The site posed a mixed chemical problem: on a largely helical surface, hydrophobic side chains and exposed glycines lay among acidic and basic residues, so a binder had to bury the former while accommodating the latter. The target was a bacterial HPt domain-containing protein, possibly a single domain of it, and the binder was a nanobody. All structures and binding outcomes were computed, not measured.

Target sequence: MTTPIPVVIDQDLEDIVPGYLENRQKDIKDLNKALEEGDFQTASVLGHRMKGSGAGYGFDEITEIGKTIELAAKASDSSAIAEGVSRLVDYLERVEISYE

Starting nanobody: QVQLVESGGGSVQAGGSLRLSCAASGRSVSDFDIAWFRQAPGKERENVAVIFADGGSTYYAESVKGRFTISRDNAKNTVYLQMNSLKPEDTAVYYCAAYGYDYEGGIPVGFKEYWGQGTQVTVSS

The two are predicted to dock like this:
Amino acid sequence: MTTPIPVVIDQDLEDIVPGYLENRQKDIKDLNKALEEGDFQTASVLGHRMKGSGAGYGFDEITEIGKTIELAAKASDSSAIAEGVSRLVDYLERVEISYE
Amino acid sequence: QVQLVESGGGSVQAGGSLRLSCAASGRSVSDFDIAWFRQAPGKERENVAVIFADGGSTYYAESVKGRFTISRDNAKNTVYLQMNSLKPEDTAVYYCAAYGYDYEGGIPVGFKEYWGQGTQVTVSS
Repeated sequence: MTTPIPVVIDQDLEDIVPGYLENRQKDIKDLNKALEEGDFQTASVLGHRMKGSGAGYGFDEITEIGKTIELAAKASDSSAIAEGVSRLVDYLERVEISYE
Repeated sequence: QVQLVESGGGSVQAGGSLRLSCAASGRSVSDFDIAWFRQAPGKERENVAVIFADGGSTYYAESVKGRFTISRDNAKNTVYLQMNSLKPEDTAVYYCAAYGYDYEGGIPVGFKEYWGQGTQVTVSS
């Protein structure tokens, strides 16, 4: 049984949030490819982007995941990157958004 | 604060092309995620495309993938929407919007959205 993660977001952001989250799904795909190829530079860039954007849209967890992935990539730690990707997959599956 | 002005709308025949511009003033477009939205009569506004501030990654609605391209020119402080292979269903008022932090004294004070006034696109069959 998967427990939902409720997130309350400013209703002014309702129009853009679906597109923002769609790009996080693309990030998962790109991160998995970067892991296959040992491309730590790409993983660092993607982590940095999530770190810089998550909190603004109301997704503090995405910021924390991005921070984790960026640091792991800079340390060339593929196992830690993979753990960060697993956290992102789980979060996106469980997040339930309401707008206020 | 940022002000956005759309331009480039007009009437074209189906299959034609238009390029919309979203000119920003007050702050750099590179500080914001910039989105294009459209609203046709009697319909809800929909997100068409986004160019994100960090790295310039993009999002496209399924209905426009392969036909529309969003791009950014930092030197002109302008975001573009290149619309090719236009269909009558693309007829709408098109808006640009910017999403990013406001600052006071160098300190972030809120994540805000800003909208232009819109530009009409009409595609005739």

Residues were numbered sequentially along each chain, not by an antibody scheme. All mutations were in the binder, mainly in its CDR loops.

## Candidate 1: positions 99, 102 and 112

Should Tyr99→Phe + Asp102→Pro + Lys112→Tyr be adopted in CDR3, the target was predicted to be held more weakly than by the starting design. Phe99 kept the packing on target Leu13 and Ile16, and the other positions made no lasting contact before or after. However, the binder shifted. Its framework residues Phe37 and Arg45 lost their packing and salt bridge with target Asp15, while its Asp54 left target Arg49 and approached the like-charged Asp27. No single mutation could be blamed.

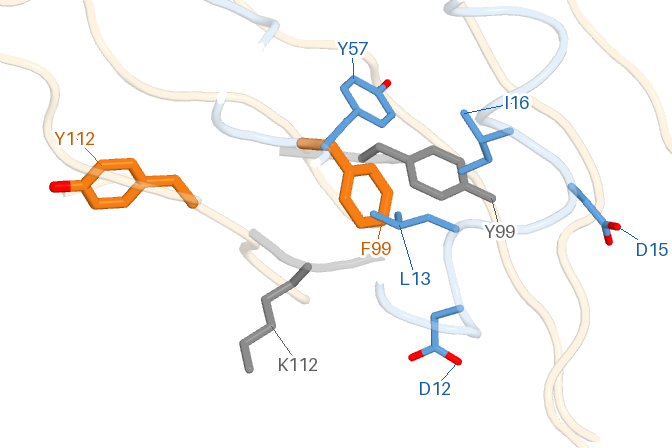
Tyr99→Phe and Lys112→Tyr with target Leu13, Ile16 and Tyr57, showing old side chains in gray, new ones in orange and target residues in blue. In every panel, a dashed line is a polar contact in that particular model; the text follows the consensus of the predictions, so the two can differ.

## Candidate 2: positions 58, 59 and 99

The computed effect of Thr58→Ser + Tyr59→Ser + Tyr99→Arg on binding was negative. Tyr59 in CDR2 had covered target Gly19 and Glu22, and Tyr99 had covered Leu13 and Ile16, whereas Thr58 only grazed Asn23. The variant gave no reliable complex, plausibly because it removed aromatic packing and brought a charge to a hydrophobic patch.

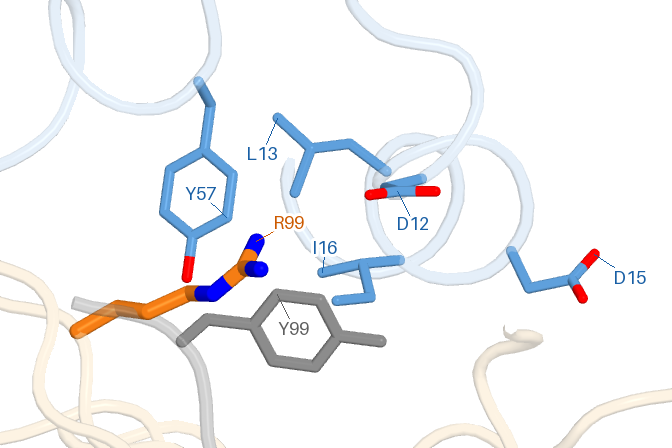
Tyr99→Arg with target Leu13, Ile16 and Tyr57.

## Candidate 3: position 33

Benchmarked against the best design so far, the Asp33→Met variant ranked far lower for predicted binding. Asp33 in CDR1 had packed against target Tyr57 and hydrogen-bonded to it. Methionine lacks a comparably good acceptor, which may explain why the variant could not be placed with confidence.

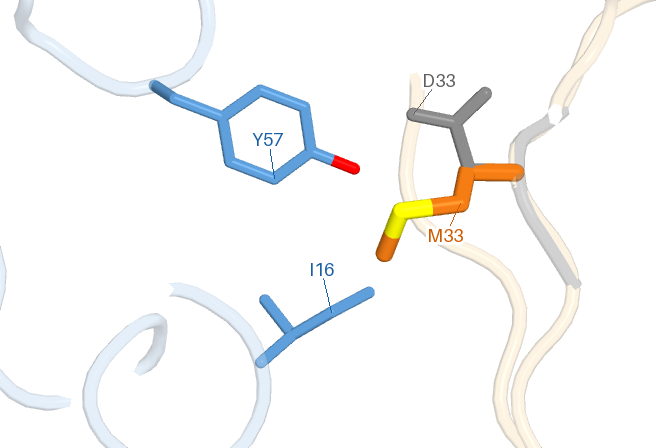
Asp33→Met, laid onto the earlier design's pose, with target Ile16 and Tyr57.

## Candidate 4: position 50

With Val50→Ile, the target was expected to be held far more tightly. Valine at this CDR2 position had reached only target Ile16. Isoleucine also reached Gly19, and binder Tyr99 gained packing on target Tyr57. The extra carbon probably filled space over the glycine, which has no side chain to cover the helix. This variant became the best design so far.

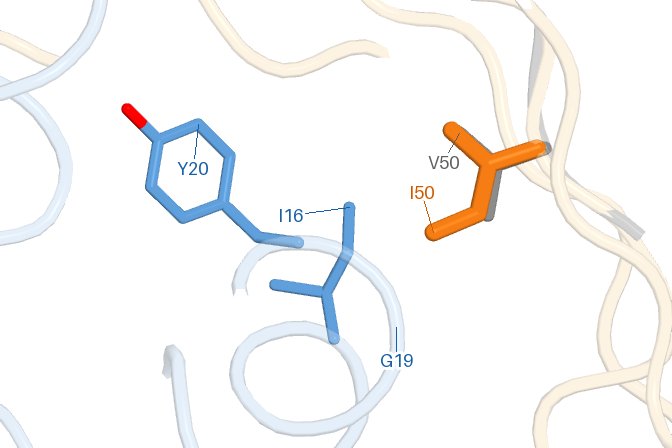
Val50→Ile with target Ile16, Gly19 and Tyr20.

## Candidate 5: position 111

The modelled effect of Phe111→Tyr on binding was strongly negative. Phe111 in CDR3 had rested on target Gly56 and Tyr57, whereas tyrosine rested on Leu13 and Gly56. The added hydroxyl gained no hydrogen bond and may have displaced the ring from Tyr57.

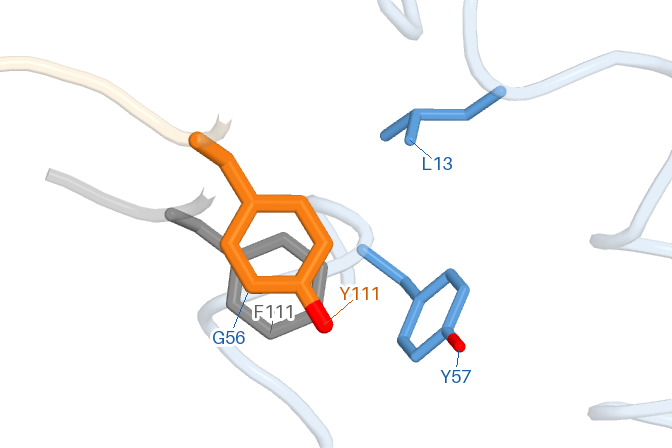
Phe111→Tyr with target Leu13, Gly56 and Tyr57.

## Candidate 6: position 33

Against the best design so far, Asp33→Leu ranked far lower for predicted binding. No dependable pose emerged. Leucine resembles aspartate in shape but cannot hydrogen-bond to target Tyr57, so this result, like that for methionine, suggested a need for a polar partner.

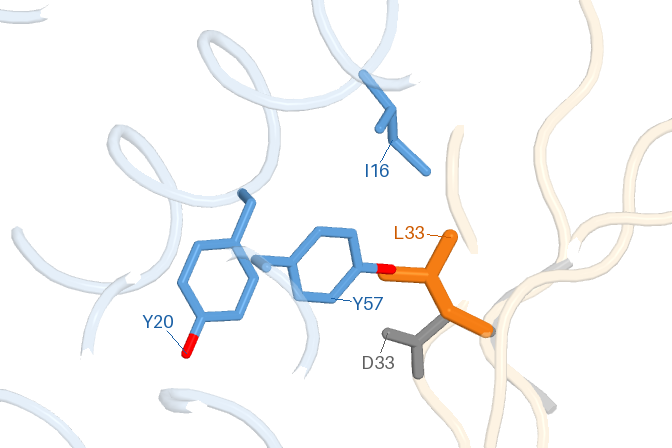
Asp33→Leu, laid onto the earlier design's pose, with target Ile16, Tyr20 and Tyr57.

## Candidate 7: position 111

Had Phe111→Pro been adopted, the predicted hold on the target would have been far weaker. The binder's placement became uncertain. Proline removed the phenyl ring that had covered target Gly56 and Tyr57, and may also have distorted CDR3.

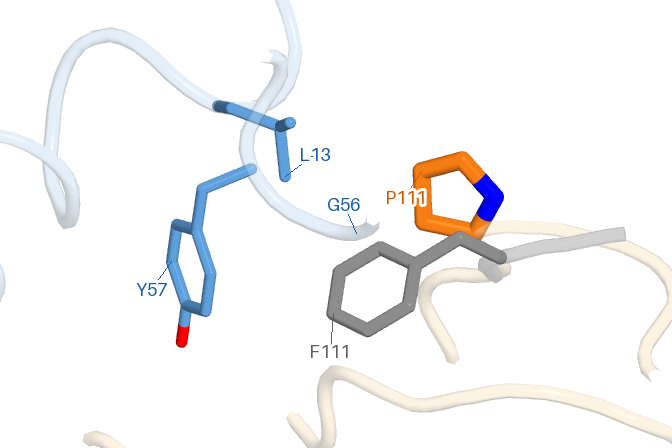
Phe111→Pro with target Leu13, Gly56 and Tyr57.

## Candidate 8: position 54

The effect of Asp54→Lys on computed binding was sharply negative. Asp54 in CDR2 had packed on target Arg49 and shared a backbone hydrogen bond with it. Lysine yielded no trustworthy complex, probably because its positive charge was repelled by the arginine.

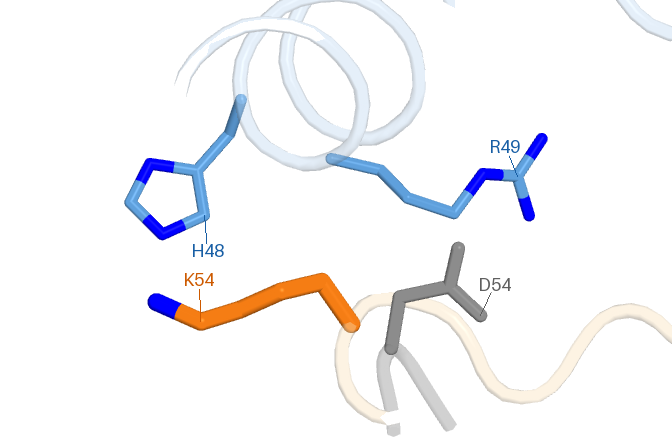
Asp54→Lys with target His48 and Arg49.

## Candidate 9: position 57

Compared with the best design so far, the Ser57→Gln variant ranked lower for predicted binding. Ser57 in CDR2 had hydrogen-bonded to target Asn23. Glutamine kept that bond, packed on Asn23 and added bonds to Arg24 and Asp27, while binder Thr58 gained a backbone bond with Asn23. These richer contacts did not explain the decline.

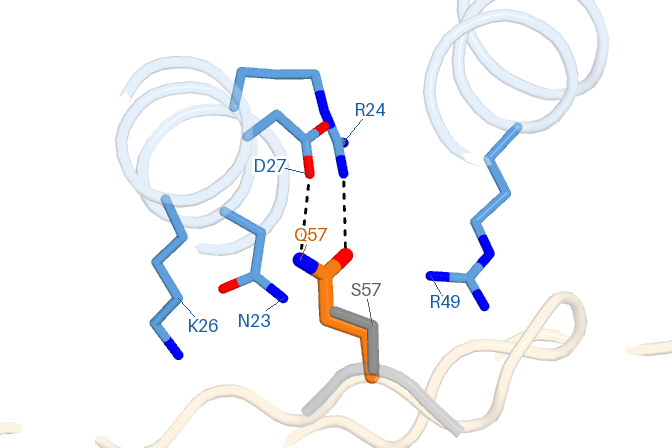
Ser57→Gln with target Asn23, Arg24 and Asp27.

## Candidate 10: position 59

With Tyr59→Leu, the target was predicted to be held far more weakly. No convincing pose was found. The flat tyrosine ring had lain over target Gly19 and Glu22, and a shorter, branched side chain probably covered that stretch of helix poorly.

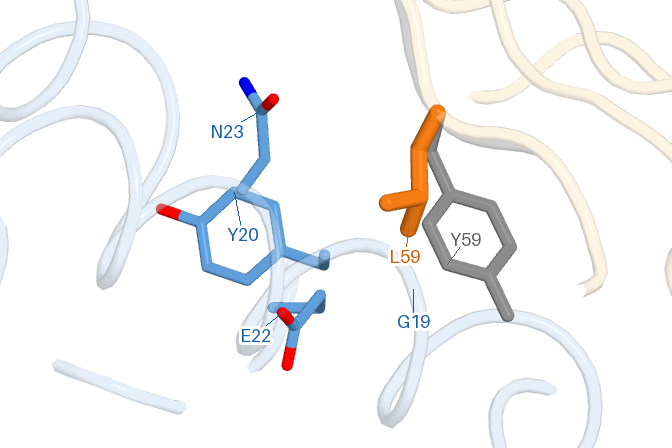
Tyr59→Leu, laid onto the earlier design's pose, with target Gly19 and Glu22.

## Candidate 11: positions 52, 99 and 111

The predicted effect of Phe52→Thr + Tyr99→Phe + Phe111→Ile on binding was strongly negative. Phe52 in CDR2 had packed on target Tyr20 and Asn23, and the CDR3 rings had together covered Leu13, Ile16, Gly56 and Tyr57. The variant lacked a reliable pose. Lost aromatic surface was a likely cause, although the individual contributions were not separable.

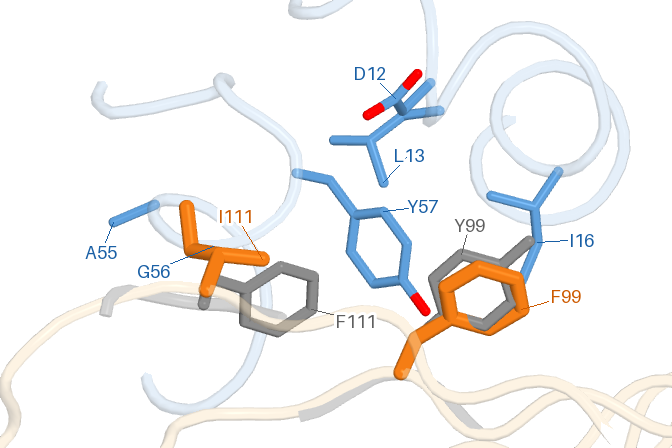
Phe111→Ile and Tyr99→Phe, laid onto the earlier design's pose, with target Leu13, Ile16, Gly56 and Tyr57.

## Candidate 12: positions 50, 99 and 113

Benchmarked against the best design so far, Ile50→Val + Tyr99→Phe + Glu113→Arg ranked far lower for modelled binding. Glu113 in CDR3 had sat against the like-charged target Asp12; arginine kept that packing and formed a salt bridge with Asp10. Binder Asn47 and Phe52 also gained contact with target Asp15 and Gly19, respectively. However, Val50 no longer reached Gly19 and Phe99 lost target Tyr57. These losses, which undid the gains of candidate 4, probably outweighed the new contacts.

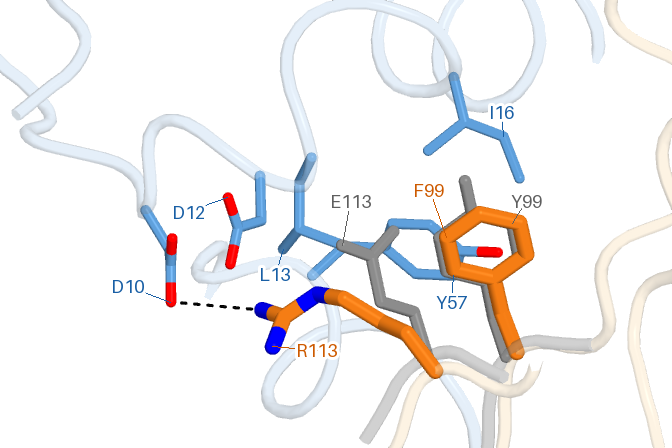
Tyr99→Phe and Glu113→Arg with target Asp10, Asp12, Leu13, Ile16 and Tyr57.

## Candidate 13: positions 50, 57 and 59

Should Ile50→Val + Ser57→Asn + Tyr59→Phe be adopted, a far weaker hold on the target was expected. Val50 merely brushed target Ile16, Phe59 kept Gly19 but lost Glu22, and binder Tyr99 lost target Tyr57. Asn57 bonded to and packed on Asn23, while binder Asp54 exchanged its backbone bond with Arg49 for a salt bridge with Arg24. Thinner packing again seemed to outweigh polar gains, although no mutation was isolated.

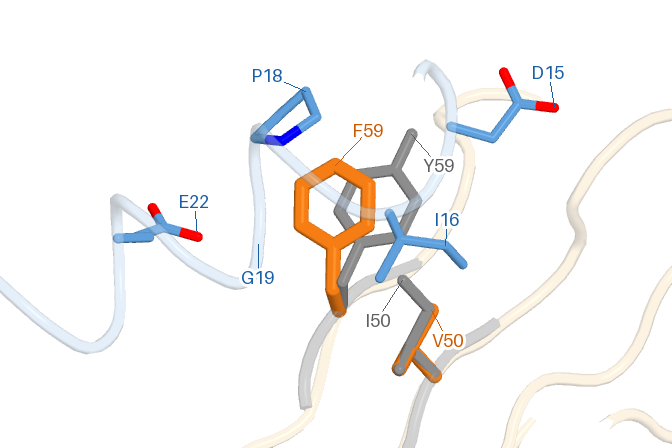
Tyr59→Phe and Ile50→Val, with the old binder laid onto the new pose, beside target Ile16, Gly19 and Glu22.

## Candidate 14: position 113

The computed effect of Glu113→Pro on binding was positive. Proline preserved the packing on target Asp12 without placing a carboxylate beside it. Relief of that repulsion was the simplest explanation, though a stiffer loop may have contributed. The mutation joined Ile50 in the best design so far.

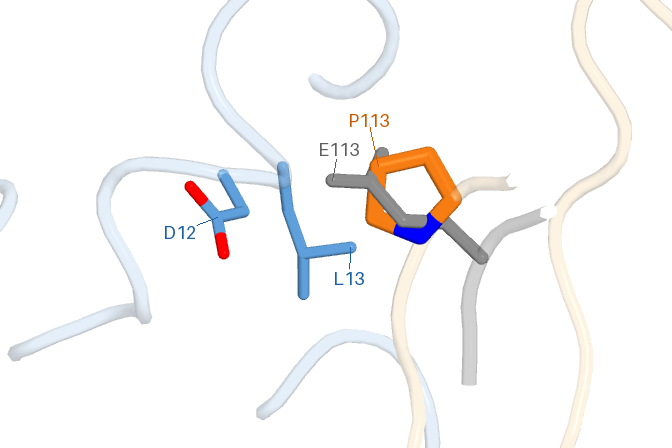
Glu113→Pro with target Asp12 and Leu13.

## Candidate 15: position 109

Set against the best design so far, Val109→Thr ranked about equally for predicted binding. Neither side chain at this CDR3 position made steady contact with the target, so the added hydroxyl presumably mattered little. The mutation was not retained.

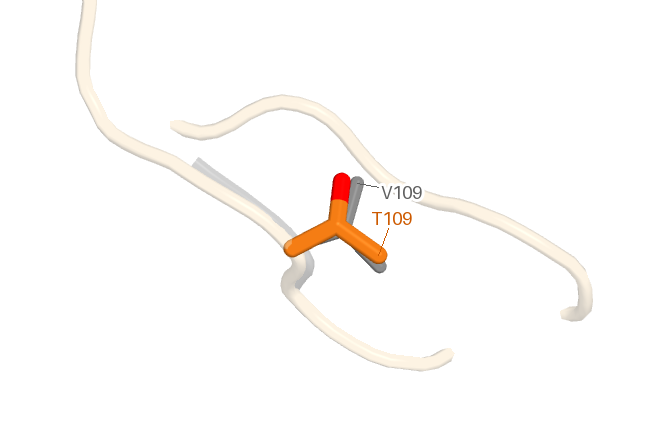
Val109→Thr, with no target residue close enough to be drawn.

## Candidate 16: position 55

With Gly55→Leu, the target was predicted to be held about as tightly as before. Leucine in CDR2 packed on target Arg49, which glycine had scarcely reached, but binder Asp54 lost its backbone hydrogen bond with that arginine. Gain and loss apparently cancelled, and glycine was kept.

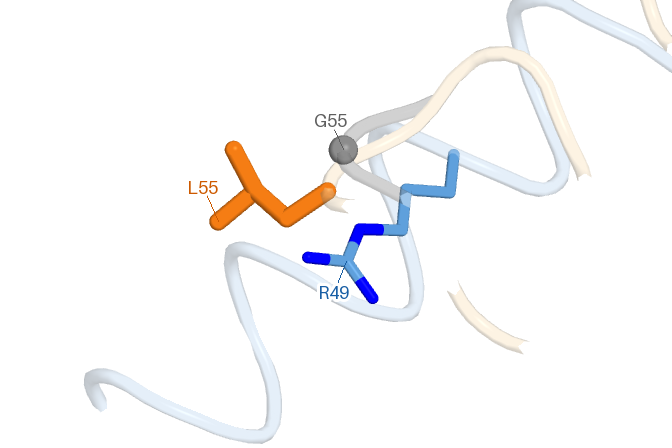
Gly55→Leu with target Arg49.

## Candidate 17: position 58

The modelled effect of Thr58→Glu on binding was essentially neutral. Both residues only skimmed target Asn23, and the new charge found no partner. The best design so far was unchanged.

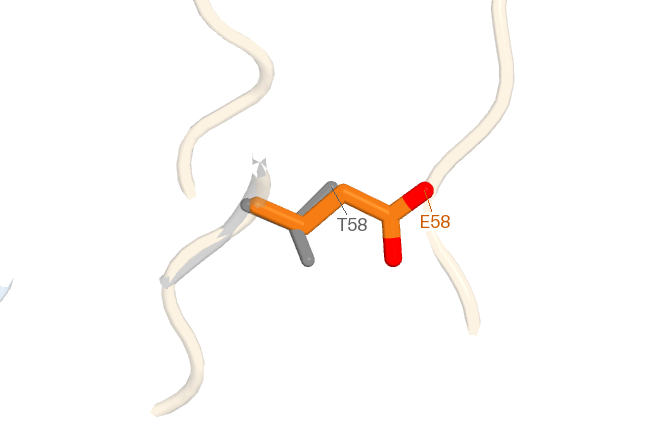
Thr58→Glu, with no target residue near enough to be shown.

## Candidate 18: positions 54, 57 and 58

Benchmarked against the best design so far, Asp54→Gln + Ser57→Pro + Thr58→His ranked higher for predicted binding. Gln54 preserved the backbone bond and packing with target Arg49 and extended to Gly52. Pro57 replaced serine's bond to Asn23 with a backbone one, and His58 gained a backbone bond with Lys26. CDR2 may thus have fitted more closely, but the credit belonged to the set, which was carried forward whole.

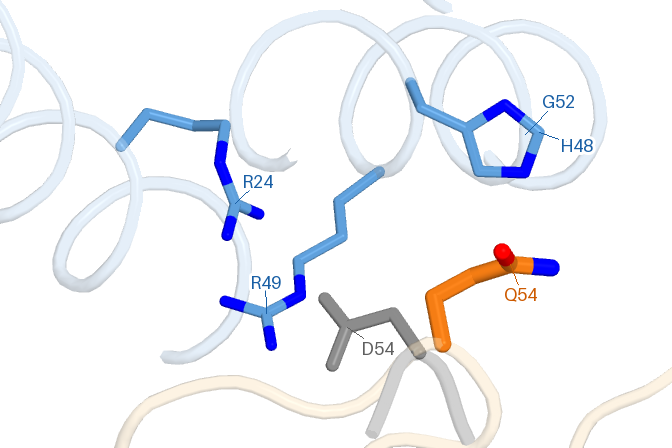
Asp54→Gln with target His48, Arg49 and Gly52.

## Candidate 19: positions 52, 59 and 99

Had Phe52→Tyr + Tyr59→His + Tyr99→Trp been adopted, the predicted hold on the target would have been far weaker. Tyr52 kept target Tyr20 but lost Asn23, His59 made no steady contact, and Trp99 kept Leu13 and Ile16 but lost Tyr57. The binder also shifted, separating its Ile50 from target Gly19 and its His58 from Lys26. Aromatic character alone appeared insufficient when ring size and polarity changed together.

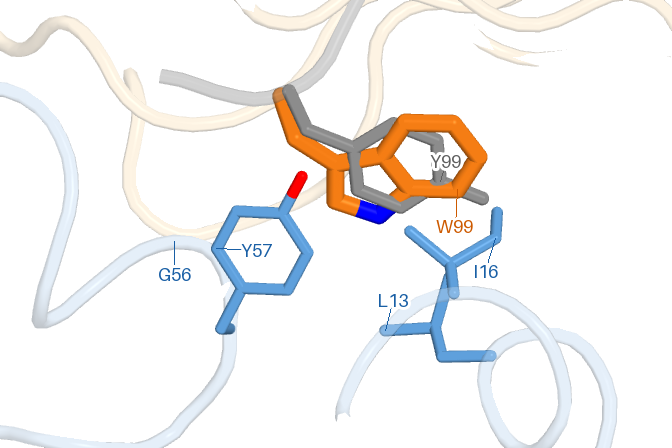
Tyr99→Trp, with the old binder laid onto the new pose, beside target Leu13, Ile16 and Tyr57.

## The final design and the target's preferences

Candidate 18 was the best design overall, carrying Val50→Ile + Asp54→Gln + Ser57→Pro + Thr58→His + Glu113→Pro. Its interface was modelled with confidence, and its predicted binding was far better than that of the starting nanobody.

Final sequence: QVQLVESGGGSVQAGGSLRLSCAASGRSVSDFDIAWFRQAPGKERENVAIIFAQGGPHYYAESVKGRFTISRDNAKNTVYLQMNSLKPEDTAVYYCAAYGYDYEGGIPVGFKPYWGQGTQVTVSS

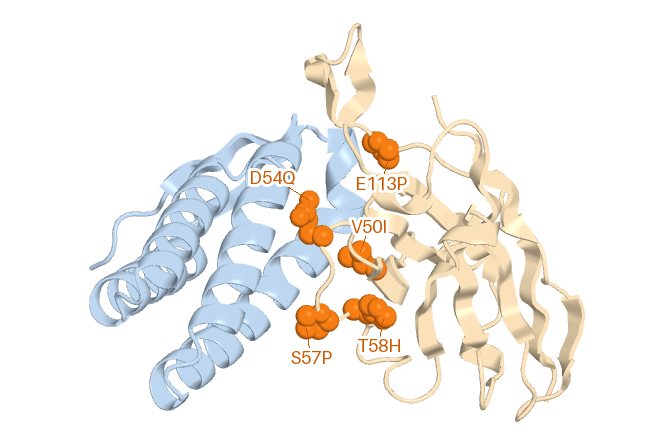
The final complex, with the target in pale blue, the binder in pale orange and side chains differing from the start as orange spheres.

The predictions favored close hydrophobic packing over target Leu13, Ile16, Gly19, Gly56 and Tyr57, supplied by binder Ile50, Tyr59, Tyr99 and Phe111. Isoleucine outperformed valine at position 50, and single replacements of Tyr59 or Phe111 were costly. Tyr99 and Phe52, the latter on target Tyr20 and Asn23, were changed only in combinations, none of them favorable.

Around this core, the predictions favored a hydrogen-bonding aspartate at binder position 33 for target Tyr57, an uncharged proline at 113 beside Asp12, and the combined Gln54, Pro57 and His58 along Arg49, Asn23 and Lys26. The final design also retained the framework contacts of Phe37 and Arg45 with target Asp15. The predictions disfavored hydrophobic residues at position 33, like charges beside target Arg49 or Asp12, and new hydrogen bonds or salt bridges that came at the expense of core packing.